User: The target is the ATP-dependent Clp protease adapter protein ClpS from Actinomycetes.

Target sequence: MACMTAPSPSPTEHVSPDTDEVTDPDTPWQAVVWNDPVNLMSYVTYVLQKIFNYPEPKATALMLDVHHKGKAAVSSGDKDTVEGHVAQLHTAGLWATMQRC

Starting antibody Fv, numbered sequentially along each chain: VH: EVQLVQSGAEVKKPGASVKVSCKASGYTFTDHYMHWVRQAPGQGLEWIGGIEPEYGEPKYRQKFQGRVTMTADTSTSTVYMELSSLRSEDTAVYYCARLYDNPFELPTGIGLDVWGQGTLVTVSS VL: DVQVTQSPSSLSASVGDRVTITCRSSQSVRHSRGSNRLSWYLHKPGKAPQLLIYEASKRASGVPDRFSGSGSGTDFTLTISSLQPEDFATYYCMQLLRYPLTFGQGTKVEIK

Co-folded model of the target and the binder:
């Protein structure tokens, strides 16, 4: 799924559309996890498995993208679903943002 | 007691390589990132890169990409930094340092809490 | 990259003086969980750097209480409330929110 990359925000920044009336329920959103110099790779894998119920190979592949590419889109869905995913990622201590596809 | 013990001073010619070791003791080696920081004469501290010791996966400052290799040997609790194509401006004291994370809280990133004694690398013609 | 700038570059002070050093980052270093990923180090020639302050304001183990840190987001201060002879050194701040890890350029504290 090809999505526009959001600007590189701080971990506390909310990514939102320019206007509220542009928010379409059918427009996919993505949760993006960014590389973090503190979180161990095994911890990132664990968090992805716990939050998303991903099998270890998928969680590992996403974690490697975070480490090697600086970020990875770890989930997609409607706005409310992805907001929930970002909140859970923040609670786990990961640097996460959301973006529109 | 947590200790990081580095290999001894090196004198090198331009174009050569140097490999510095850092042996860790007193803690679980794979629970903490290991970083390398240098200080050239008259300069401040400069981060070179770091390595995630369980996976052996490094991250480098861009200016060193292509010239630096960091590795970890979990069987000996030792990290290595190799810097190639040495130049006179690479003359510096090189430090390894552990990134400490509080084991009783979610990752908080305390900082570089334990440092090796430093390794002087001198690059001269 | 997150740039970190210290002020002043150097200062002269006497034993007993209150010393303040500032550190400014080009982007917020505040983590999503509210912590500031900024640490302070003391460095003397011939010795390894020593961690003084982490998370902007917390003293590392064994660090005397005359050292304190404050600030949030982009603006941070290290304060030495009553300078002691052993405190003449170069001080560095470092951000660890994002790669690359970046140090300030240092503040040399010298005997007046």
């Amino acid at each position: 799924m090809a999505c526009m990359t959001a600007p590189s925000p701080s971990p506390t920044e909310h990514v939102s559309p320019d206007t509220d009336e542009v928010t379409d329920p059918d427009t996919p959103w993505q949760a993006v996890v960014w590389n973090d110099p503190v979180n161990l790779m095994s911890y990132v894998t664990y968090v992805l498995q716990k939050i998303f119920n991903y099998p270890e190979p998928k969680a590992t592949a996403l974690m490697l993208d975070v480490h090697h590419k600086g970020k990875a889109a770890v989930s997609s869905g409607d706005k409310d679903t992805v907001e929930g995913h970002v909140a859970q990622l923040h609670t786990a201590g990961l640097w996460a943002t959301m973006q529109r596809c | 007691e947590v200790q990081l013990v580095q290999s001894g001073a090196e004198v090198k010619k331009p174009g050569a390589s140097v490999k510095v070791s850092c042996k860790a003791s007193g803690y679980t080696f794979t629970d903490h990132y290991m970083h390398w920081v240098r200080q050239a004469p008259g300069q401040g501290l400069e981060w070179i890169g770091g390595i995630e010791p369980e996976y052996g996966e490094p991250k480098y400052r861009q200016k060193f990409q292509g010239r630096v290799t960091m590795t970890a040997d979990t069987s000996t609790s030792t990290v290595y930094m190799e810097l190639s194509s040495l130049r006179s401006e690479d003359t510096a004291v090189y430090y390894c340092a552990r990134l400490y994370d509080n084991p009783f809280e979610l990752p908080t990133g305390i900082g570089l809490d334990v440092w090796g004694q430093g390794t002087l690398v001198t690059v001269s013609s | 990259d997150v740039q970190v700038t210290q002020s002043p570059s150097s200062l002269s002070a006497s034993v007993g003086d209150r010393v303040t050093i500032t550190c400014r980052s080009s982007q917020s270093v505040r983590h999503s969980r509210g912590s500031n990923r900024l640490s302070w180090y003391l460095h003397k020639p011939g010795k390894a750097p020593q961690l003084l302050i982490y998370e902007a304001s917390k003293r590392a183990s064994g660090v005397p209480d005359r050292f304190s840190g404050s600030g949030s987001g982009t603006d941070f201060t290290l304060t030495i409330s009553s300078l002691q002879p052993e405190d003449f050194a170069t001080y560095y701040c470092m951000q660890l929110l994002r790669y690359p890890l970046t140090f300030g350029q240092g503040t040399k504290v010298e005997i007046k």

All structures and binding effects here are computed predictions, not measurements. What does VH Asp101→Ser / VL Tyr99→Pro do, in CDR-H3 and CDR-L3?

Reply: The pair is predicted to be neutral, so the parent sequence stays. VH Asp101 rests against target Val38, whereas serine hydrogen-bonds to that residue's backbone and touches target Leu40. VL Pro99 keeps tyrosine's contacts with target Asn35 and Pro37. VL His31 lets go of target Gly93, perhaps offsetting the gains.

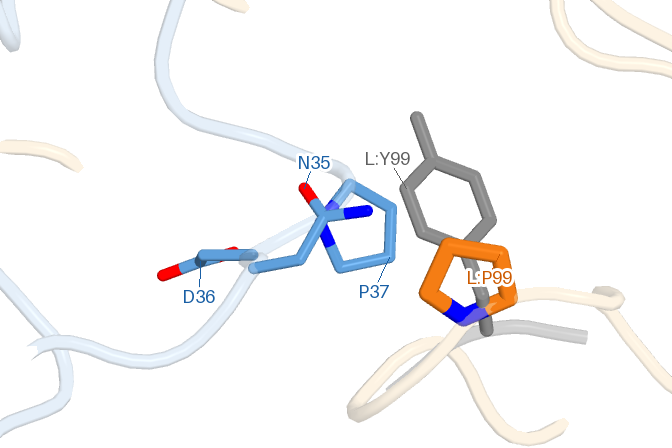
VL Tyr99→Pro, with the old side chain gray, the new one orange, and target Asn35, Asp36 and Pro37 blue. In every panel, a dashed line is a polar contact in that particular model; the text goes by what most predictions agree on, which may be fewer bonds.

User: What about VH Glu54→Lys in CDR-H2?

Reply: The modelled interaction is essentially unchanged, and the mutation is not kept. Both side chains only graze target Ser42, which may be why reversing the charge matters little.

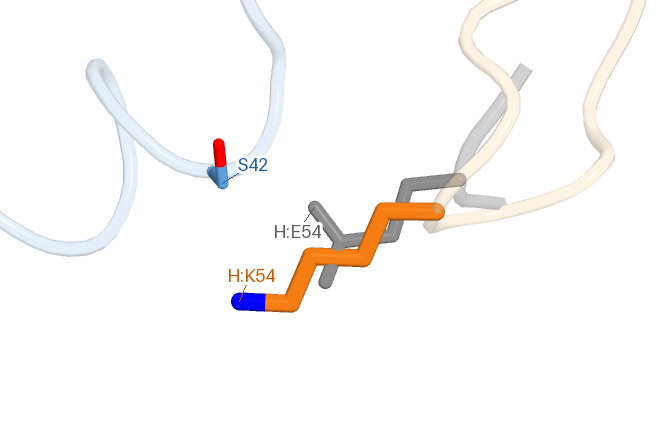
VH Glu54→Lys beside target Ser42.

User: And VH Pro107→Leu / VL Tyr99→Phe?

Reply: This variant comes out behind in the prediction and is dropped. In CDR-H3, VH Pro107 lies against target Asn39 and Tyr43, but leucine finds no stable contact, and neighbouring VH Leu106 loses target Ala92. VL Phe99 still meets target Asn35 and Pro37. Either mutation could contribute.

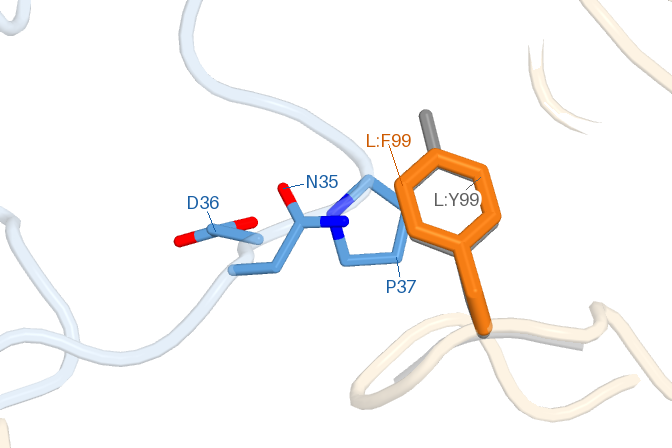
VL Tyr99→Phe with target Asn35, Asp36 and Pro37.

User: How does VL Tyr99→Met fare?

Reply: It is predicted to be deleterious, so tyrosine stays. Methionine keeps target Pro37 but loses Asn35, and the salt bridge from VL Arg37 to target Asp36 disappears. A flexible chain may support this target loop less well than a ring.

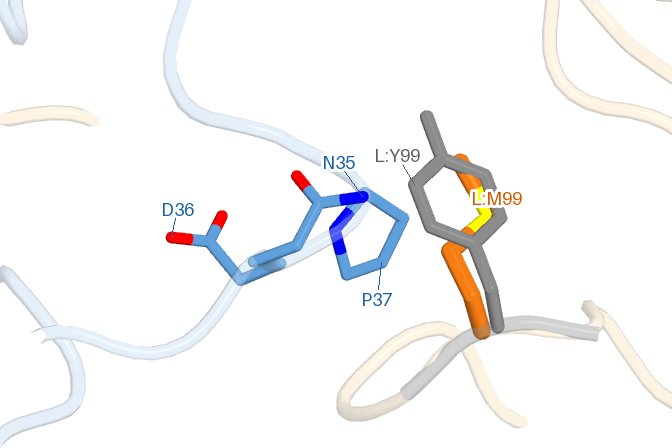
VL Tyr99→Met near target Asn35, Asp36 and Pro37.

User: And VL Tyr99→Phe alone?

Reply: The modelled interaction gets weaker, and the parent sequence stands. Packing against target Asn35 and Pro37 survives removal of the hydroxyl, while VH Glu57 loses its hydrogen bond to target His68. The local contacts do not explain the decline.

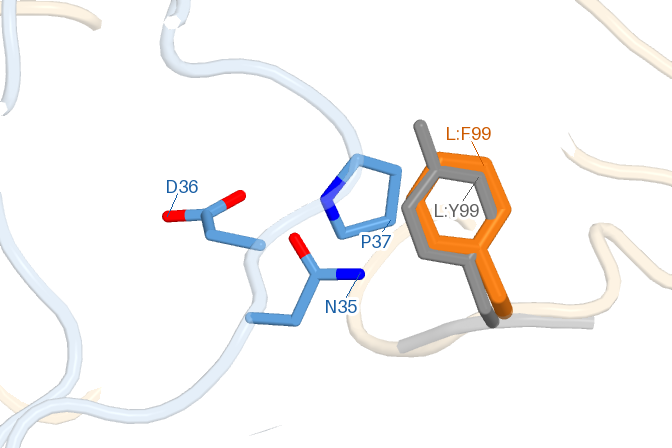
VL Tyr99→Phe beside target Asn35, Asp36 and Pro37.

User: What happens with VH Asp31→Val / VL Arg98→Tyr, in CDR-H1 and CDR-L3?

Reply: It comes out far behind in the prediction and is discarded. In the parent sequence, VH Asp31 brushes target Leu40 and VL Arg98 leans on target Trp95. The variant cannot be placed reliably, so its contacts are unknown, and neither mutation can be singled out.

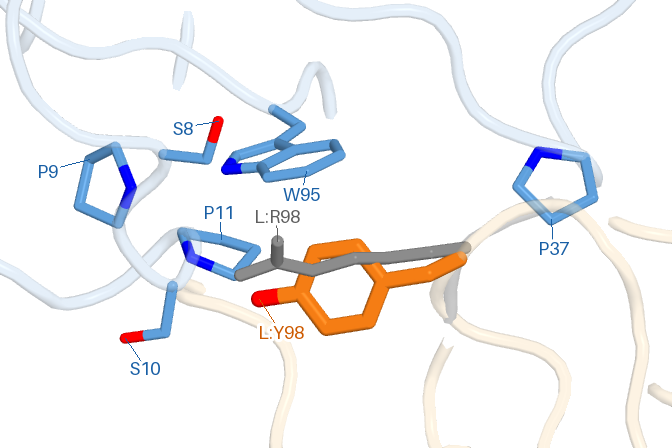
VL Arg98→Tyr, superimposed on the parent's pose, with target Ser8, Pro9, Ser10, Pro11, Pro37 and Trp95.

User: What does VL Leu97→Ile do in CDR-L3?

Reply: The prediction is neutral, and leucine remains. Leucine skims target Pro37, and isoleucine only skims target Asn35, Pro37 and Trp95, suggesting a peripheral position.

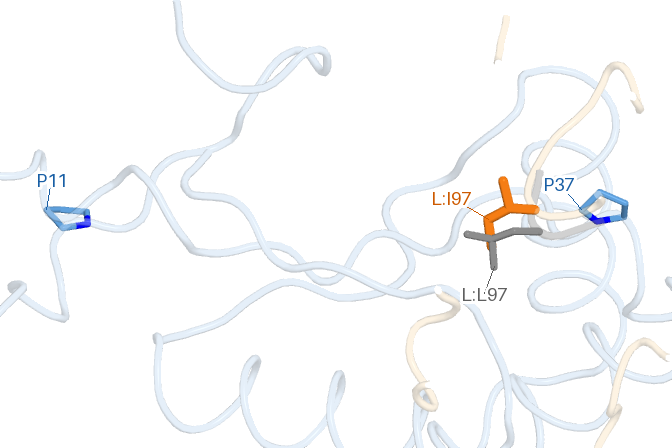
VL Leu97→Ile with target Pro11 and Pro37.

User: And VH Lys59→His in CDR-H2?

Reply: It comes out level in the prediction and is not adopted. Lysine hydrogen-bonds to the backbone of target His67. Histidine instead rests against that residue and bonds to target Asn35, apparently an even trade.

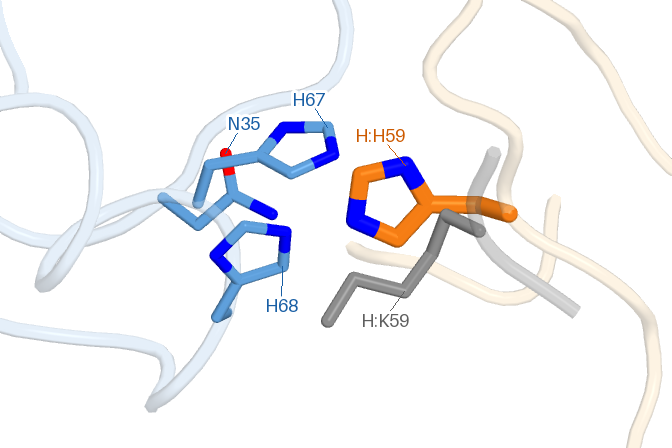
VH Lys59→His among target Asn35, His67 and His68.

User: What about its neighbour, VH Pro58→Gln?

Reply: The modelled interaction weakens, so proline stays. Its backbone hydrogen bond to target His67 gives way to a glancing contact. Proline's rigidity may hold the backbone in position for that bond.

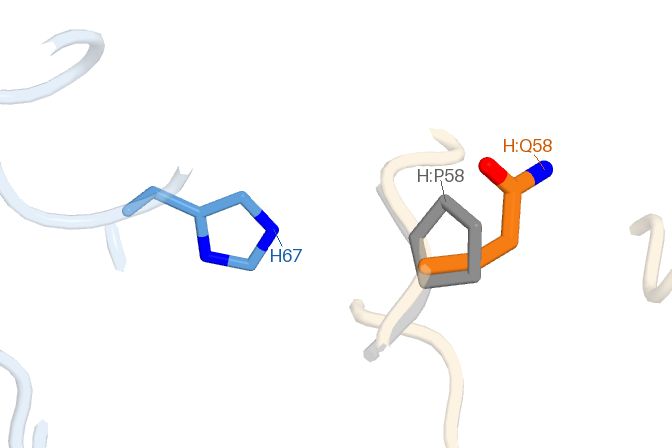
VH Pro58→Gln beside target His67.

User: How does VH Leu106→Met fare in CDR-H3?

Reply: This mutation is predicted to be neutral and is left out. Both side chains sit against target Ala92, so either nonpolar group seems adequate.

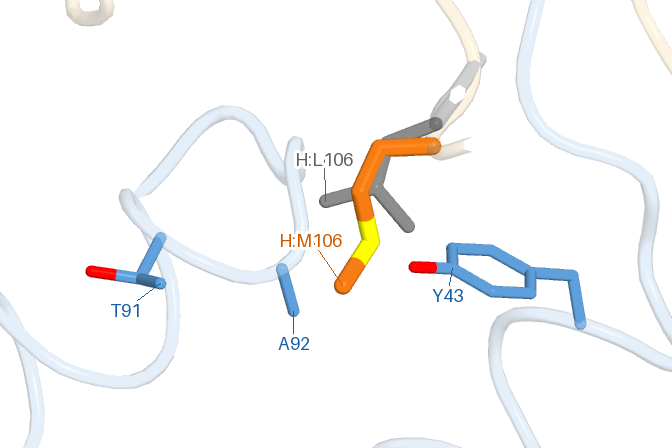
VH Leu106→Met with target Tyr43, Thr91 and Ala92.

User: And VH Asp101→His / VL Arg98→Leu?

Reply: The pair comes out ahead in the prediction and becomes the parent sequence. VH His101 meets target Leu40 and Tyr43, where aspartate met target Val38, and VL Leu98 preserves the contact with target Trp95. VH Glu52 gains hydrogen bonds to target Ser42 and the Met41 backbone, although CDR-L1 loses two to the target backbone. Removing charges beside nonpolar surfaces may help, but neither mutation is tested alone.

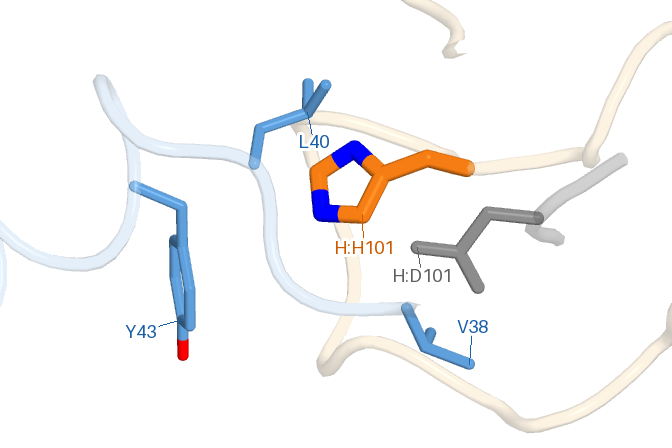
VH Asp101→His with target Val38, Leu40 and Tyr43.

User: What does VL Arg37→Asn do in CDR-L1?

Reply: The modelled interaction gets much weaker than the new parent's, so arginine stays. It forms a salt bridge with target Asp36 and lies against target Val38, while asparagine holds no lasting contact. The short, neutral side chain probably lacks both the reach and the charge.

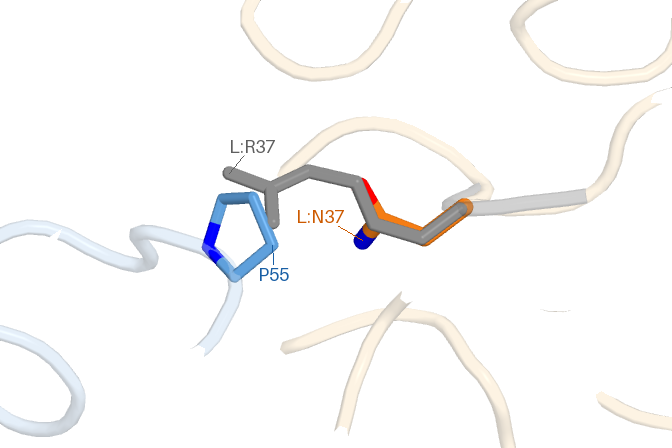
VL Arg37→Asn, with the parent superimposed on the variant's pose and target Pro55 drawn.

User: And VL Arg33→Leu in the same loop?

Reply: No real change is predicted, and it is not carried forward. Both residues contact target His90 and Gly93, suggesting that charge is dispensable here.

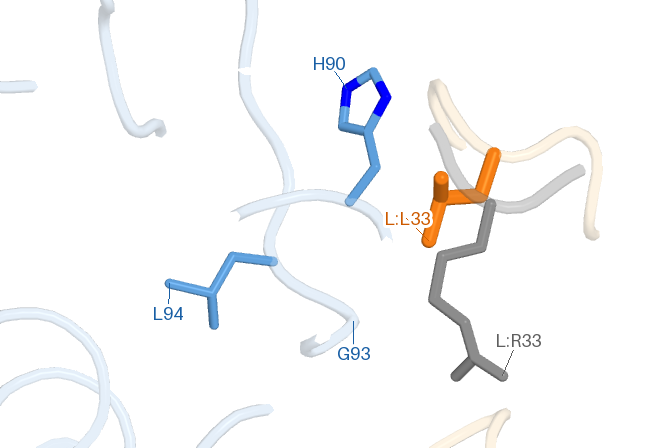
VL Arg33→Leu near target His90, Gly93 and Leu94.

User: What about VH Leu99→Ile / VL Arg37→Gly?

Reply: This variant is predicted to be deleterious and is set aside. In CDR-H3, VH Leu99 presses on target Val38, whereas isoleucine merely grazes target Pro37. VL Gly37 gives up both target Asp36 and Val38. Uncovering Val38 from two sides is a plausible cost, though each mutation's share is unknown.

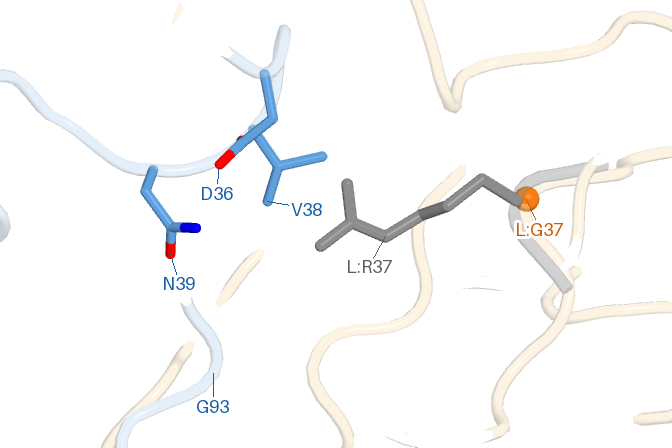
VL Arg37→Gly with target Asp36, Val38, Asn39 and Gly93.

User: How does VH Glu52→Asp fare in CDR-H2?

Reply: The modelled interaction gets stronger, and the mutation joins the parent sequence. Aspartate still touches target Met41 and hydrogen-bonds to its backbone, but loses target Leu40 and the bond to target Ser42. The shorter acid may fit this backbone more comfortably, though the contacts alone do not explain the gain.

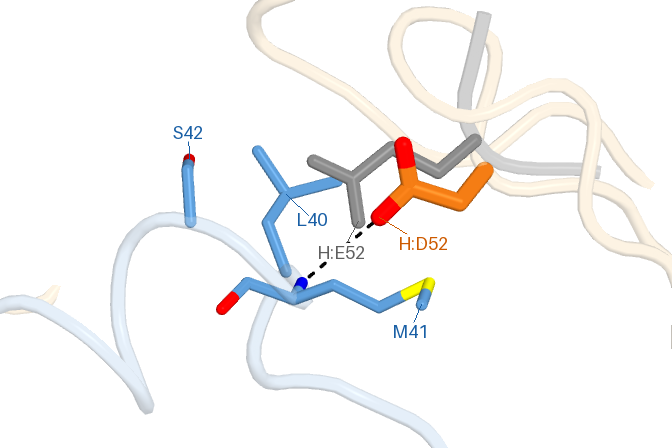
VH Glu52→Asp beside target Leu40, Met41 and Ser42.

User: And VH Glu57→Val in that loop?

Reply: It is predicted to be strongly deleterious, so glutamate remains. Both residues contact target Met41 and His67, leaving the large drop unexplained. A branched, uncharged side chain may suit this partly polar site poorly.

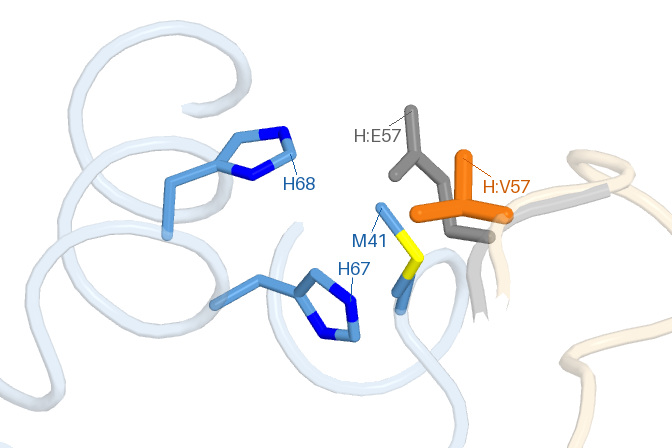
VH Glu57→Val with target Met41, His67 and His68.

User: What happens with VH Thr108→Ser / VL Ser32→Met, in CDR-H3 and CDR-L1?

Reply: The pair comes out behind in the prediction and is not kept. VH Thr108 has no consistent contact, and serine only brushes target Val38. VL Met32 still lies against target His90 and Trp95 but loses serine's hydrogen bond to that histidine. This may matter, although the mutations are not separated.

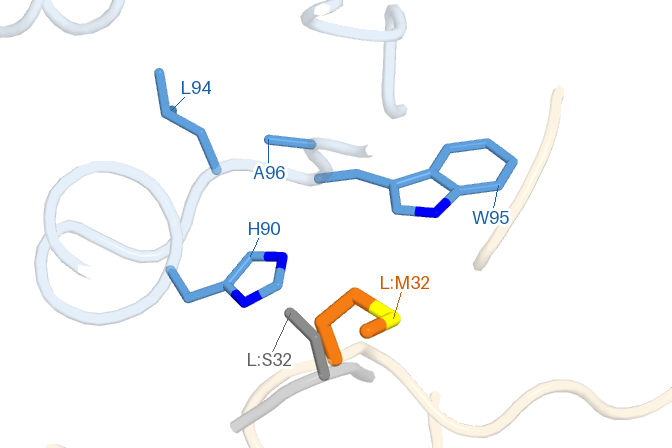
VL Ser32→Met with target His90, Leu94, Trp95 and Ala96.

User: Which design is best overall, and what does this target want from a binder?

Reply: VH Glu52→Asp / VH Asp101→His / VL Arg98→Leu comes out far ahead of the start in the prediction, with a confidently modelled interface.

Final sequence: VH: EVQLVQSGAEVKKPGASVKVSCKASGYTFTDHYMHWVRQAPGQGLEWIGGIDPEYGEPKYRQKFQGRVTMTADTSTSTVYMELSSLRSEDTAVYYCARLYHNPFELPTGIGLDVWGQGTLVTVSS VL: DVQVTQSPSSLSASVGDRVTITCRSSQSVRHSRGSNRLSWYLHKPGKAPQLLIYEASKRASGVPDRFSGSGSGTDFTLTISSLQPEDFATYYCMQLLLYPLTFGQGTKVEIK

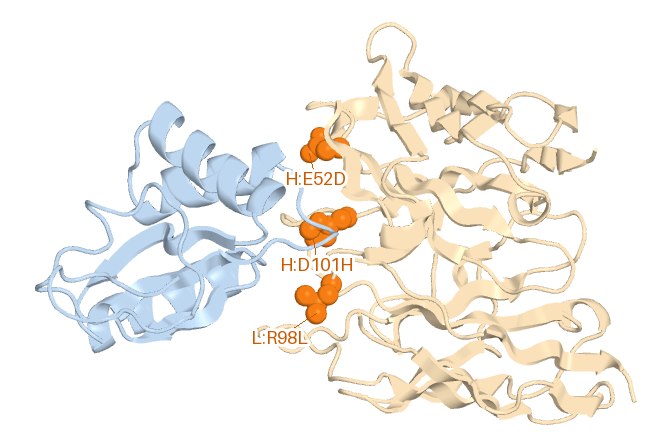
The final complex, with the target pale blue, the binder pale orange and the mutated side chains as orange spheres.

The predictions favor enclosing the target loop from Asn35 to Leu40 with aromatic and aliphatic side chains: VH Tyr33, Leu99 and Ile110, and VL Leu96, Tyr99 and Leu101. They also favor long, positive VL Arg37, although the final model shows only its contact with target Val38, without the earlier salt bridge. VH His101 and VL Leu98 are favored as a pair over the original charged residues.

Around target Met41 and His67, the preference is for a short acid at VH 52, glutamate at VH 57 and proline at VH 58. VH Pro103 and Phe104 cover target Tyr43, while VL His31, Ser32 and Arg33 cover the target stretch from His90 to Trp95, with serine supplying a hydrogen bond.

The tested substitutions at VH 54, 59 and 106 and VL 33 and 97 appear tolerated. The predictions argue against shortening VL Arg37, placing valine at VH 57 or glutamine at VH 58, and swapping VL Tyr99 for phenylalanine or methionine. Caution about VH 31, 99, 107 and 108, methionine at VL 32 and tyrosine at VL 98 rests only on paired mutations.